Researcher: The target is a CheW-like domain-containing protein from Pseudomonadota: MTETLETILAARQAPEEDIVDVDEPVVKLVIFSLGDRDFAFLGELVREVLPGNEPVYFVPGMPSAVEGVMNVRGDIESVIRLHTLLQLKDQDDKTRHSAILLAKGKKMHSGLRVDCLLDVVDIPESQIQPPPASLPEHLNPYVTGLLQFKQRAVALLDLDKVFAAWQGGQG

The starting antibody Fv, numbered sequentially along each chain, is: VH: QVQLVQSGAEVKKPGASVKVSCKAFGYTFTSYNIHWVRQAPGQGLEWVGWIDPEDGETRYAQKFQGRVTMTRDTSISTAYMELSRLRSDDTAVYYCARLNPSLIIALDSWGQGTMVTVSS VL: DIQMTQSPSSVSASVGDRVTIACQASQYIWDYLNWYQQRPGKAPQLLIYAANKLHSGVPSRFSGSGSGTDFTLTINSLQPEDFATYYCQQSWSSRYTFGGGTKLEIK

Modeller: All structures and effects on binding here are computed predictions, not measurements.

Researcher: What does VH R59G, in CDR-H2, do?

Modeller: VH R59 sits close to target R152, another positive charge. Replacing it with glycine is predicted to diminish binding sharply, so the starting Fv remains the working design. The variant has no reliable pose, and the contacts don't explain why removing an apparent repulsion should hurt. The arginine may support the antibody's own structure.

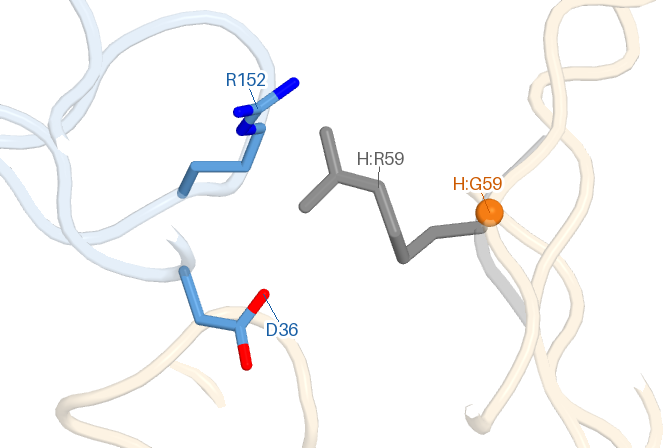
VH R59G is overlaid on the earlier pose, with the old side chain gray, the new residue orange, and target D36 and R152 blue. Throughout, dashed lines are the polar contacts of just the one model drawn; a bond that most other predictions lack is treated as absent in the text.

Researcher: What about VL W30F, in CDR-L1?

Modeller: The tryptophan lies against a mostly nonpolar patch: target P131, P132, L135, N140, V143 and L146. With phenylalanine, predicted binding is greatly improved, and this becomes the working design.

VL F30 rests on target P132, L135 and L146, and the pose shifts. VL Y28 gains a hydrogen bond to the backbone of target S134 and contact with target P136, while hydrogen bonds from VL S67 to target S134 and from VL S93 to target D36 are lost. The smaller ring probably lets the loop settle more comfortably while still covering hydrophobic surface.

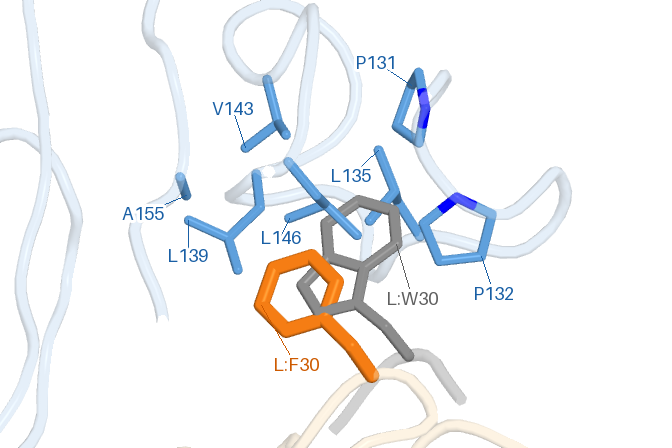
VL W30F is shown with target P131, P132, L135, V143 and L146.

Researcher: How does VH Y32T, in CDR-H1, compare with that?

Modeller: The tyrosine only grazes target Q151, yet predicted binding is much reduced without it, and the mutation is dropped. No dependable complex emerges. So faint a contact hardly accounts for the loss, but the ring may help shape CDR-H1, where VH S31 and N33 hydrogen-bond with target Q151.

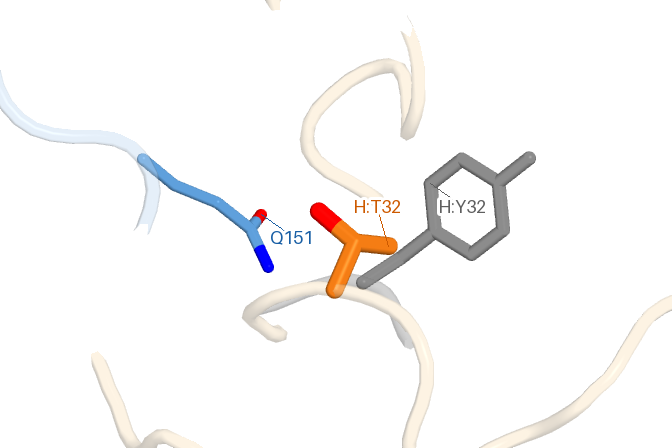
VH Y32T is laid onto the earlier pose beside target Q151.

Researcher: And VH P101D, in CDR-H3?

Modeller: This proline presses against target Q151 and makes a backbone hydrogen bond to target Q148. Aspartate is predicted to diminish binding severely, so proline stays. The new contacts are uncertain. Proline restricts the backbone, and a more flexible, charged residue could disturb both the hydrogen bond and the close fit.

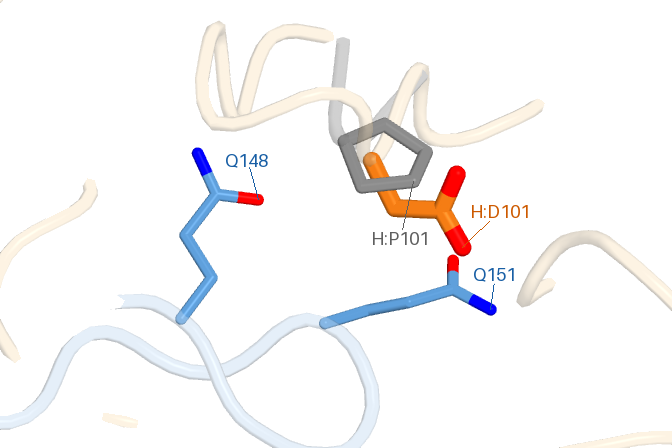
VH P101D is superimposed on the earlier pose with target Q148 and Q151.

Researcher: What happens with VH I105V in CDR-H3 and VL S93R in CDR-L3 together?

Modeller: VH I105 nestles against target Q148, R152 and A153, while VL S93 now just brushes target D36. Predicted binding is strongly reduced, and neither mutation is kept. The antibody cannot be placed with confidence. Valine might leave a gap, or arginine might crowd its surroundings, but the pair doesn't separate those possibilities.

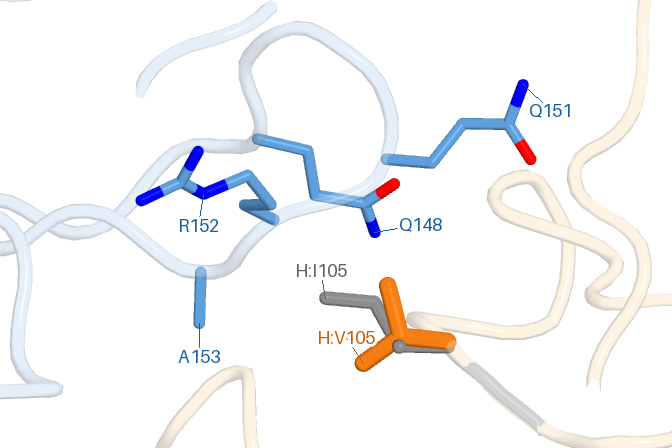
VH I105V appears on the earlier pose with target Q148, Q151, R152 and A153.

Researcher: Suppose VH Y32F is paired with VL Y32G, in CDR-L1?

Modeller: The VH tyrosine has only its glancing contact with target Q151, whereas the VL tyrosine sits against target A153. This pair is predicted to diminish binding greatly and is set aside. There is no trustworthy pose to inspect. Stripping the VL ring from target A153 is a plausible cause, though losing the VH hydroxyl could also matter.

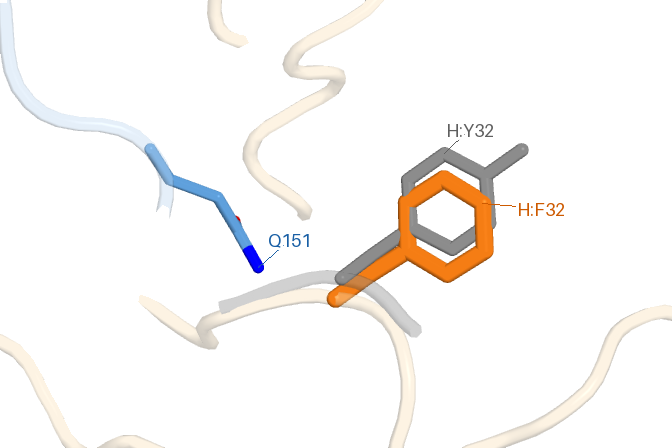
VH Y32F is shown with target Q151.

Researcher: How about VH E57H, in CDR-H2, combined with VH P101D?

Modeller: VH E57 forms a salt bridge with target R152, and VH P101 meets target Q148 and Q151. Predicted binding is heavily reduced, so the working design stands. The binding geometry is unresolved. A mostly neutral histidine would be expected to forfeit the salt bridge, but VH P101D is already damaging alone, so the histidine's share is unknown.

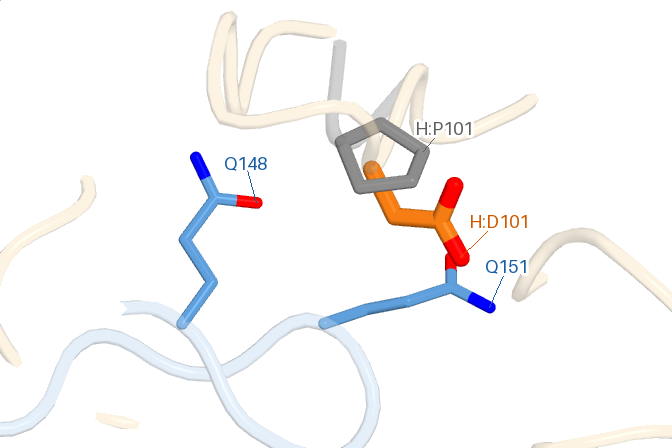
VH P101D from this pair is overlaid on the earlier pose near target Q148 and Q151.

Researcher: What comes of VH L99V, I104Q and I105L, all in CDR-H3?

Modeller: VH L99 leans on target Q151, VH I104 skims target Q148, and VH I105 contacts target Q148, R152 and A153. Together the mutations are predicted to boost binding, and all three enter the working design.

VH L105 keeps the isoleucine's contacts and also reaches target Q151, which VH V99 now scarcely meets. VH Q104 still only skims target Q148. In CDR-L3, VL W92 gains contact with target L146 and loses it with target V154, and VL S93 recovers its hydrogen bond to the backbone of target D36. Leucine branches farther from the backbone than isoleucine and may fit this surface better, but no single mutation can take the credit.

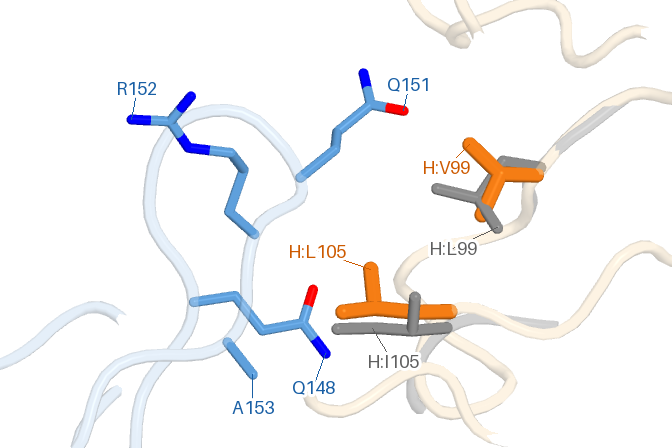
VH I105L and L99V are shown with target Q148, Q151, R152 and A153, the old binder laid onto the new pose.

Researcher: What does VH S102F do in that same loop?

Modeller: The serine has no consistent contact with the target. With phenylalanine there, predicted binding is sharply reduced, and serine is retained. The resulting pose is doubtful, and contacts offer no explanation. Perhaps the loop cannot accommodate a bulky ring.

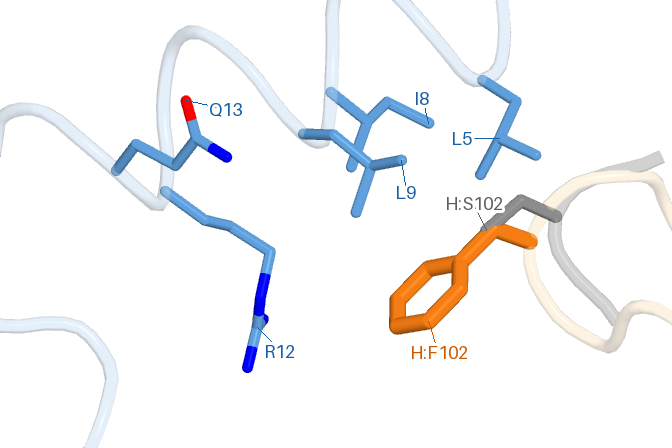
VH S102F is drawn with target L5, I8, L9, R12 and Q13.

Researcher: And VH R59E together with VL S56L, in CDR-L2?

Modeller: VH R59 lies near target R152, while VL S56 makes no lasting target contact. The combination is predicted to diminish binding greatly and is discarded. Glutamate might seem a natural partner for target R152, but no credible pose supports that pairing. Since glycine also fares badly here, the arginine itself may be needed, although VL S56L could contribute.

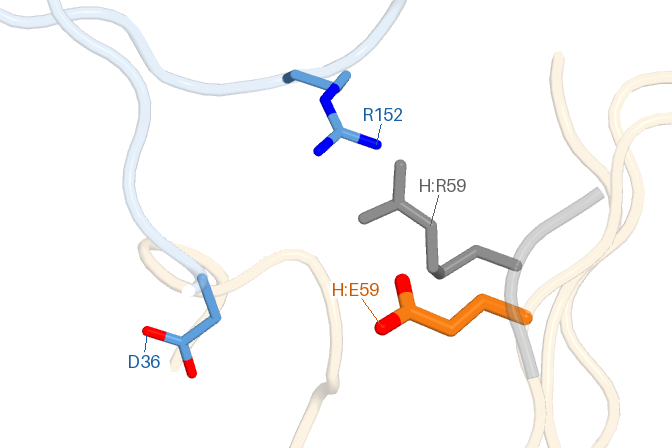
VH R59E is shown with target D36 and R152.

Researcher: What about VH V99L, restoring leucine, with VL Y28G in CDR-L1?

Modeller: VH V99 hardly reaches target Q151, and VL Y28 rests on target L135. Predicted binding is improved, and both mutations are carried forward.

VH L99 touches target Q151 only lightly, as VL G28 does target E137. The gains lie elsewhere: VL F30 now sits against target E137, VL D31 against target P132, and VL W92 against target V154. Glycine may free CDR-L1 to follow the target's loop more closely, but its effect isn't isolated from the leucine's.

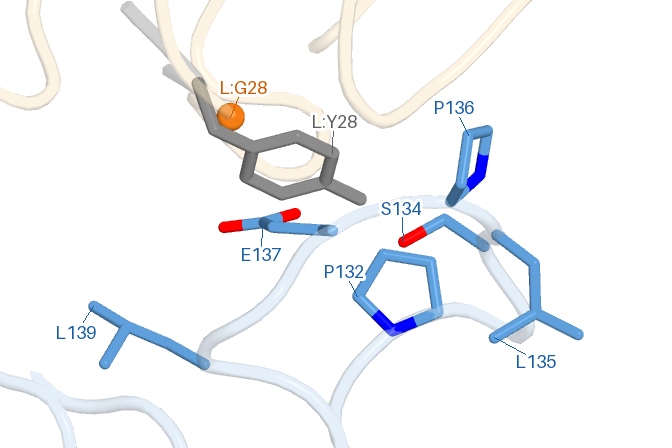
VL Y28G is shown with target P132, S134, L135, P136 and E137.

Researcher: How does VH P101E fare alongside VL S91D and S93D, both in CDR-L3?

Modeller: VH P101 engages target Q148 and Q151, VL S91 grazes target A153, and VL S93 hydrogen-bonds to the backbone of target D36. Predicted binding is drastically reduced, and none of these is adopted. No convincing arrangement is found. Losing the proline may be enough, as with aspartate earlier, and added negative charge near target D36 could compound it.

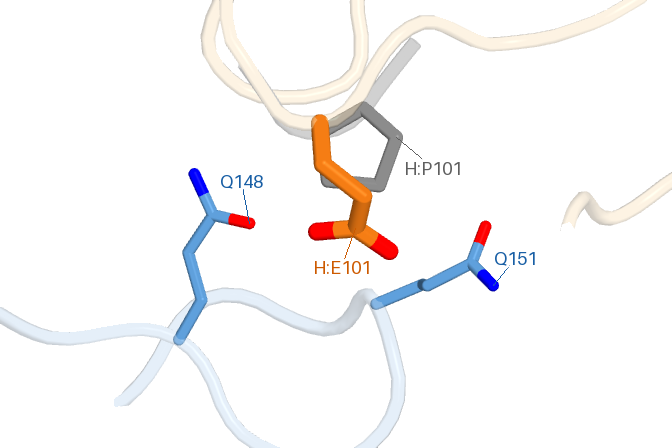
VH P101E is placed on the earlier pose with target Q148 and Q151.

Researcher: What does VH Y32H do alone?

Modeller: The tyrosine still just brushes target Q151. Predicted binding is essentially unchanged, so the working design keeps tyrosine. Histidine makes the same marginal contact. Its tolerance, in contrast to threonine, suggests that a flat ring matters here, possibly for loop shape.

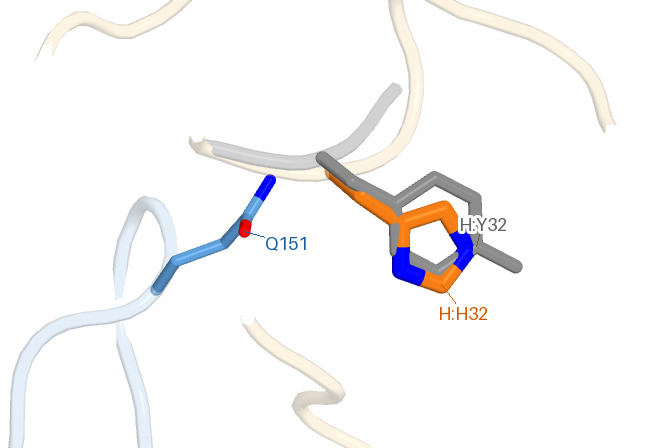
VH Y32H is shown beside target Q151.

Researcher: And VH Y32Q with VH L105H?

Modeller: VH Y32 borders target Q151, while VH L105 fits against target Q148, Q151, R152 and A153. These mutations are predicted to diminish binding steeply and are left out. Their contacts can't be assigned reliably. Glutamine removes the ring, and polar histidine may be a poor substitute for leucine's packing; either could be responsible.

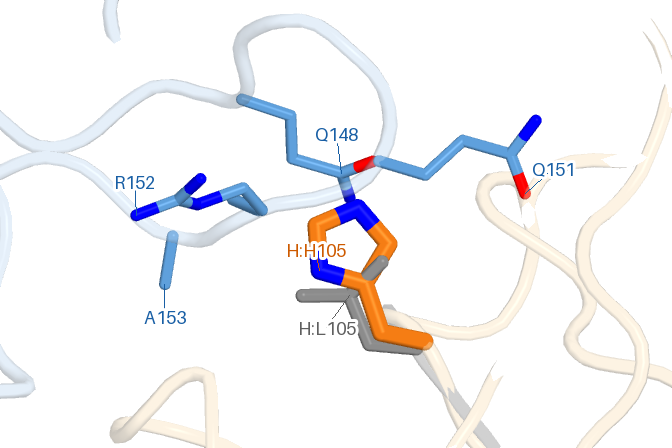
VH L105H is overlaid on the earlier pose with target Q148, Q151, R152 and A153.

Researcher: Which design ranks best overall?

Modeller: The one carrying VH I104Q and I105L with VL Y28G and W30F, with VH L99 back as it began. Its modelled interface is confident, and predicted binding is greatly improved over the start.

Its sequence is: VH: QVQLVQSGAEVKKPGASVKVSCKAFGYTFTSYNIHWVRQAPGQGLEWVGWIDPEDGETRYAQKFQGRVTMTRDTSISTAYMELSRLRSDDTAVYYCARLNPSLQLALDSWGQGTMVTVSS VL: DIQMTQSPSSVSASVGDRVTIACQASQGIFDYLNWYQQRPGKAPQLLIYAANKLHSGVPSRFSGSGSGTDFTLTINSLQPEDFATYYCQQSWSSRYTFGGGTKLEIK

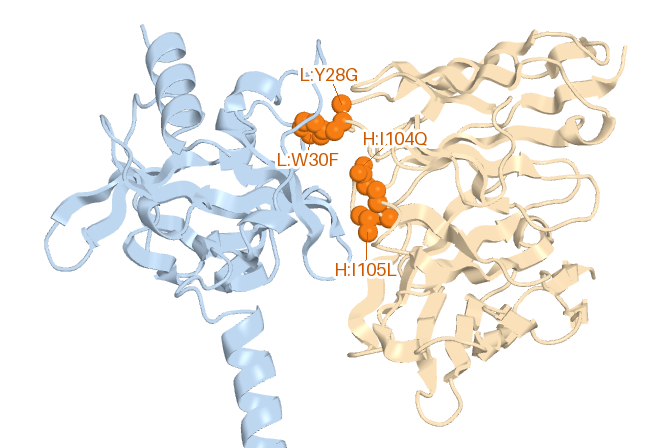
The whole final complex shows the target in pale blue, the binder in pale orange, and side chains that differ from the start as orange spheres.

Researcher: What does this target want from a binder?

Modeller: Around target Q148 to A153, the predictions favor close packing and backbone hydrogen bonds. That means proline at VH 101, leucine at VH 105 in the best combination, and VH S31 and N33 bonding to target Q151. Target R152 meets aromatic VH W50 and acidic VH E57, while the rings of VL Y32 and W92 cover target A153.

On the nonpolar patch around target P132 and L146, they favor phenylalanine over tryptophan at VL 30, and glycine suits VL 28 alongside VH L99. Target D36 takes hydrogen bonds from VL S93 and S94 and a salt bridge from VL R95, though no variant isolates their value.

They also favor keeping arginine at VH 59 and tyrosine or histidine at VH 32, however dispensable those look from their contacts. They argue against acids at VH 101 and a bulky ring at VH 102. Less certainly, because the evidence comes from combined mutations, they disfavor valine or histidine at VH 105, charge at VL 93 and loss of the ring at VL 32.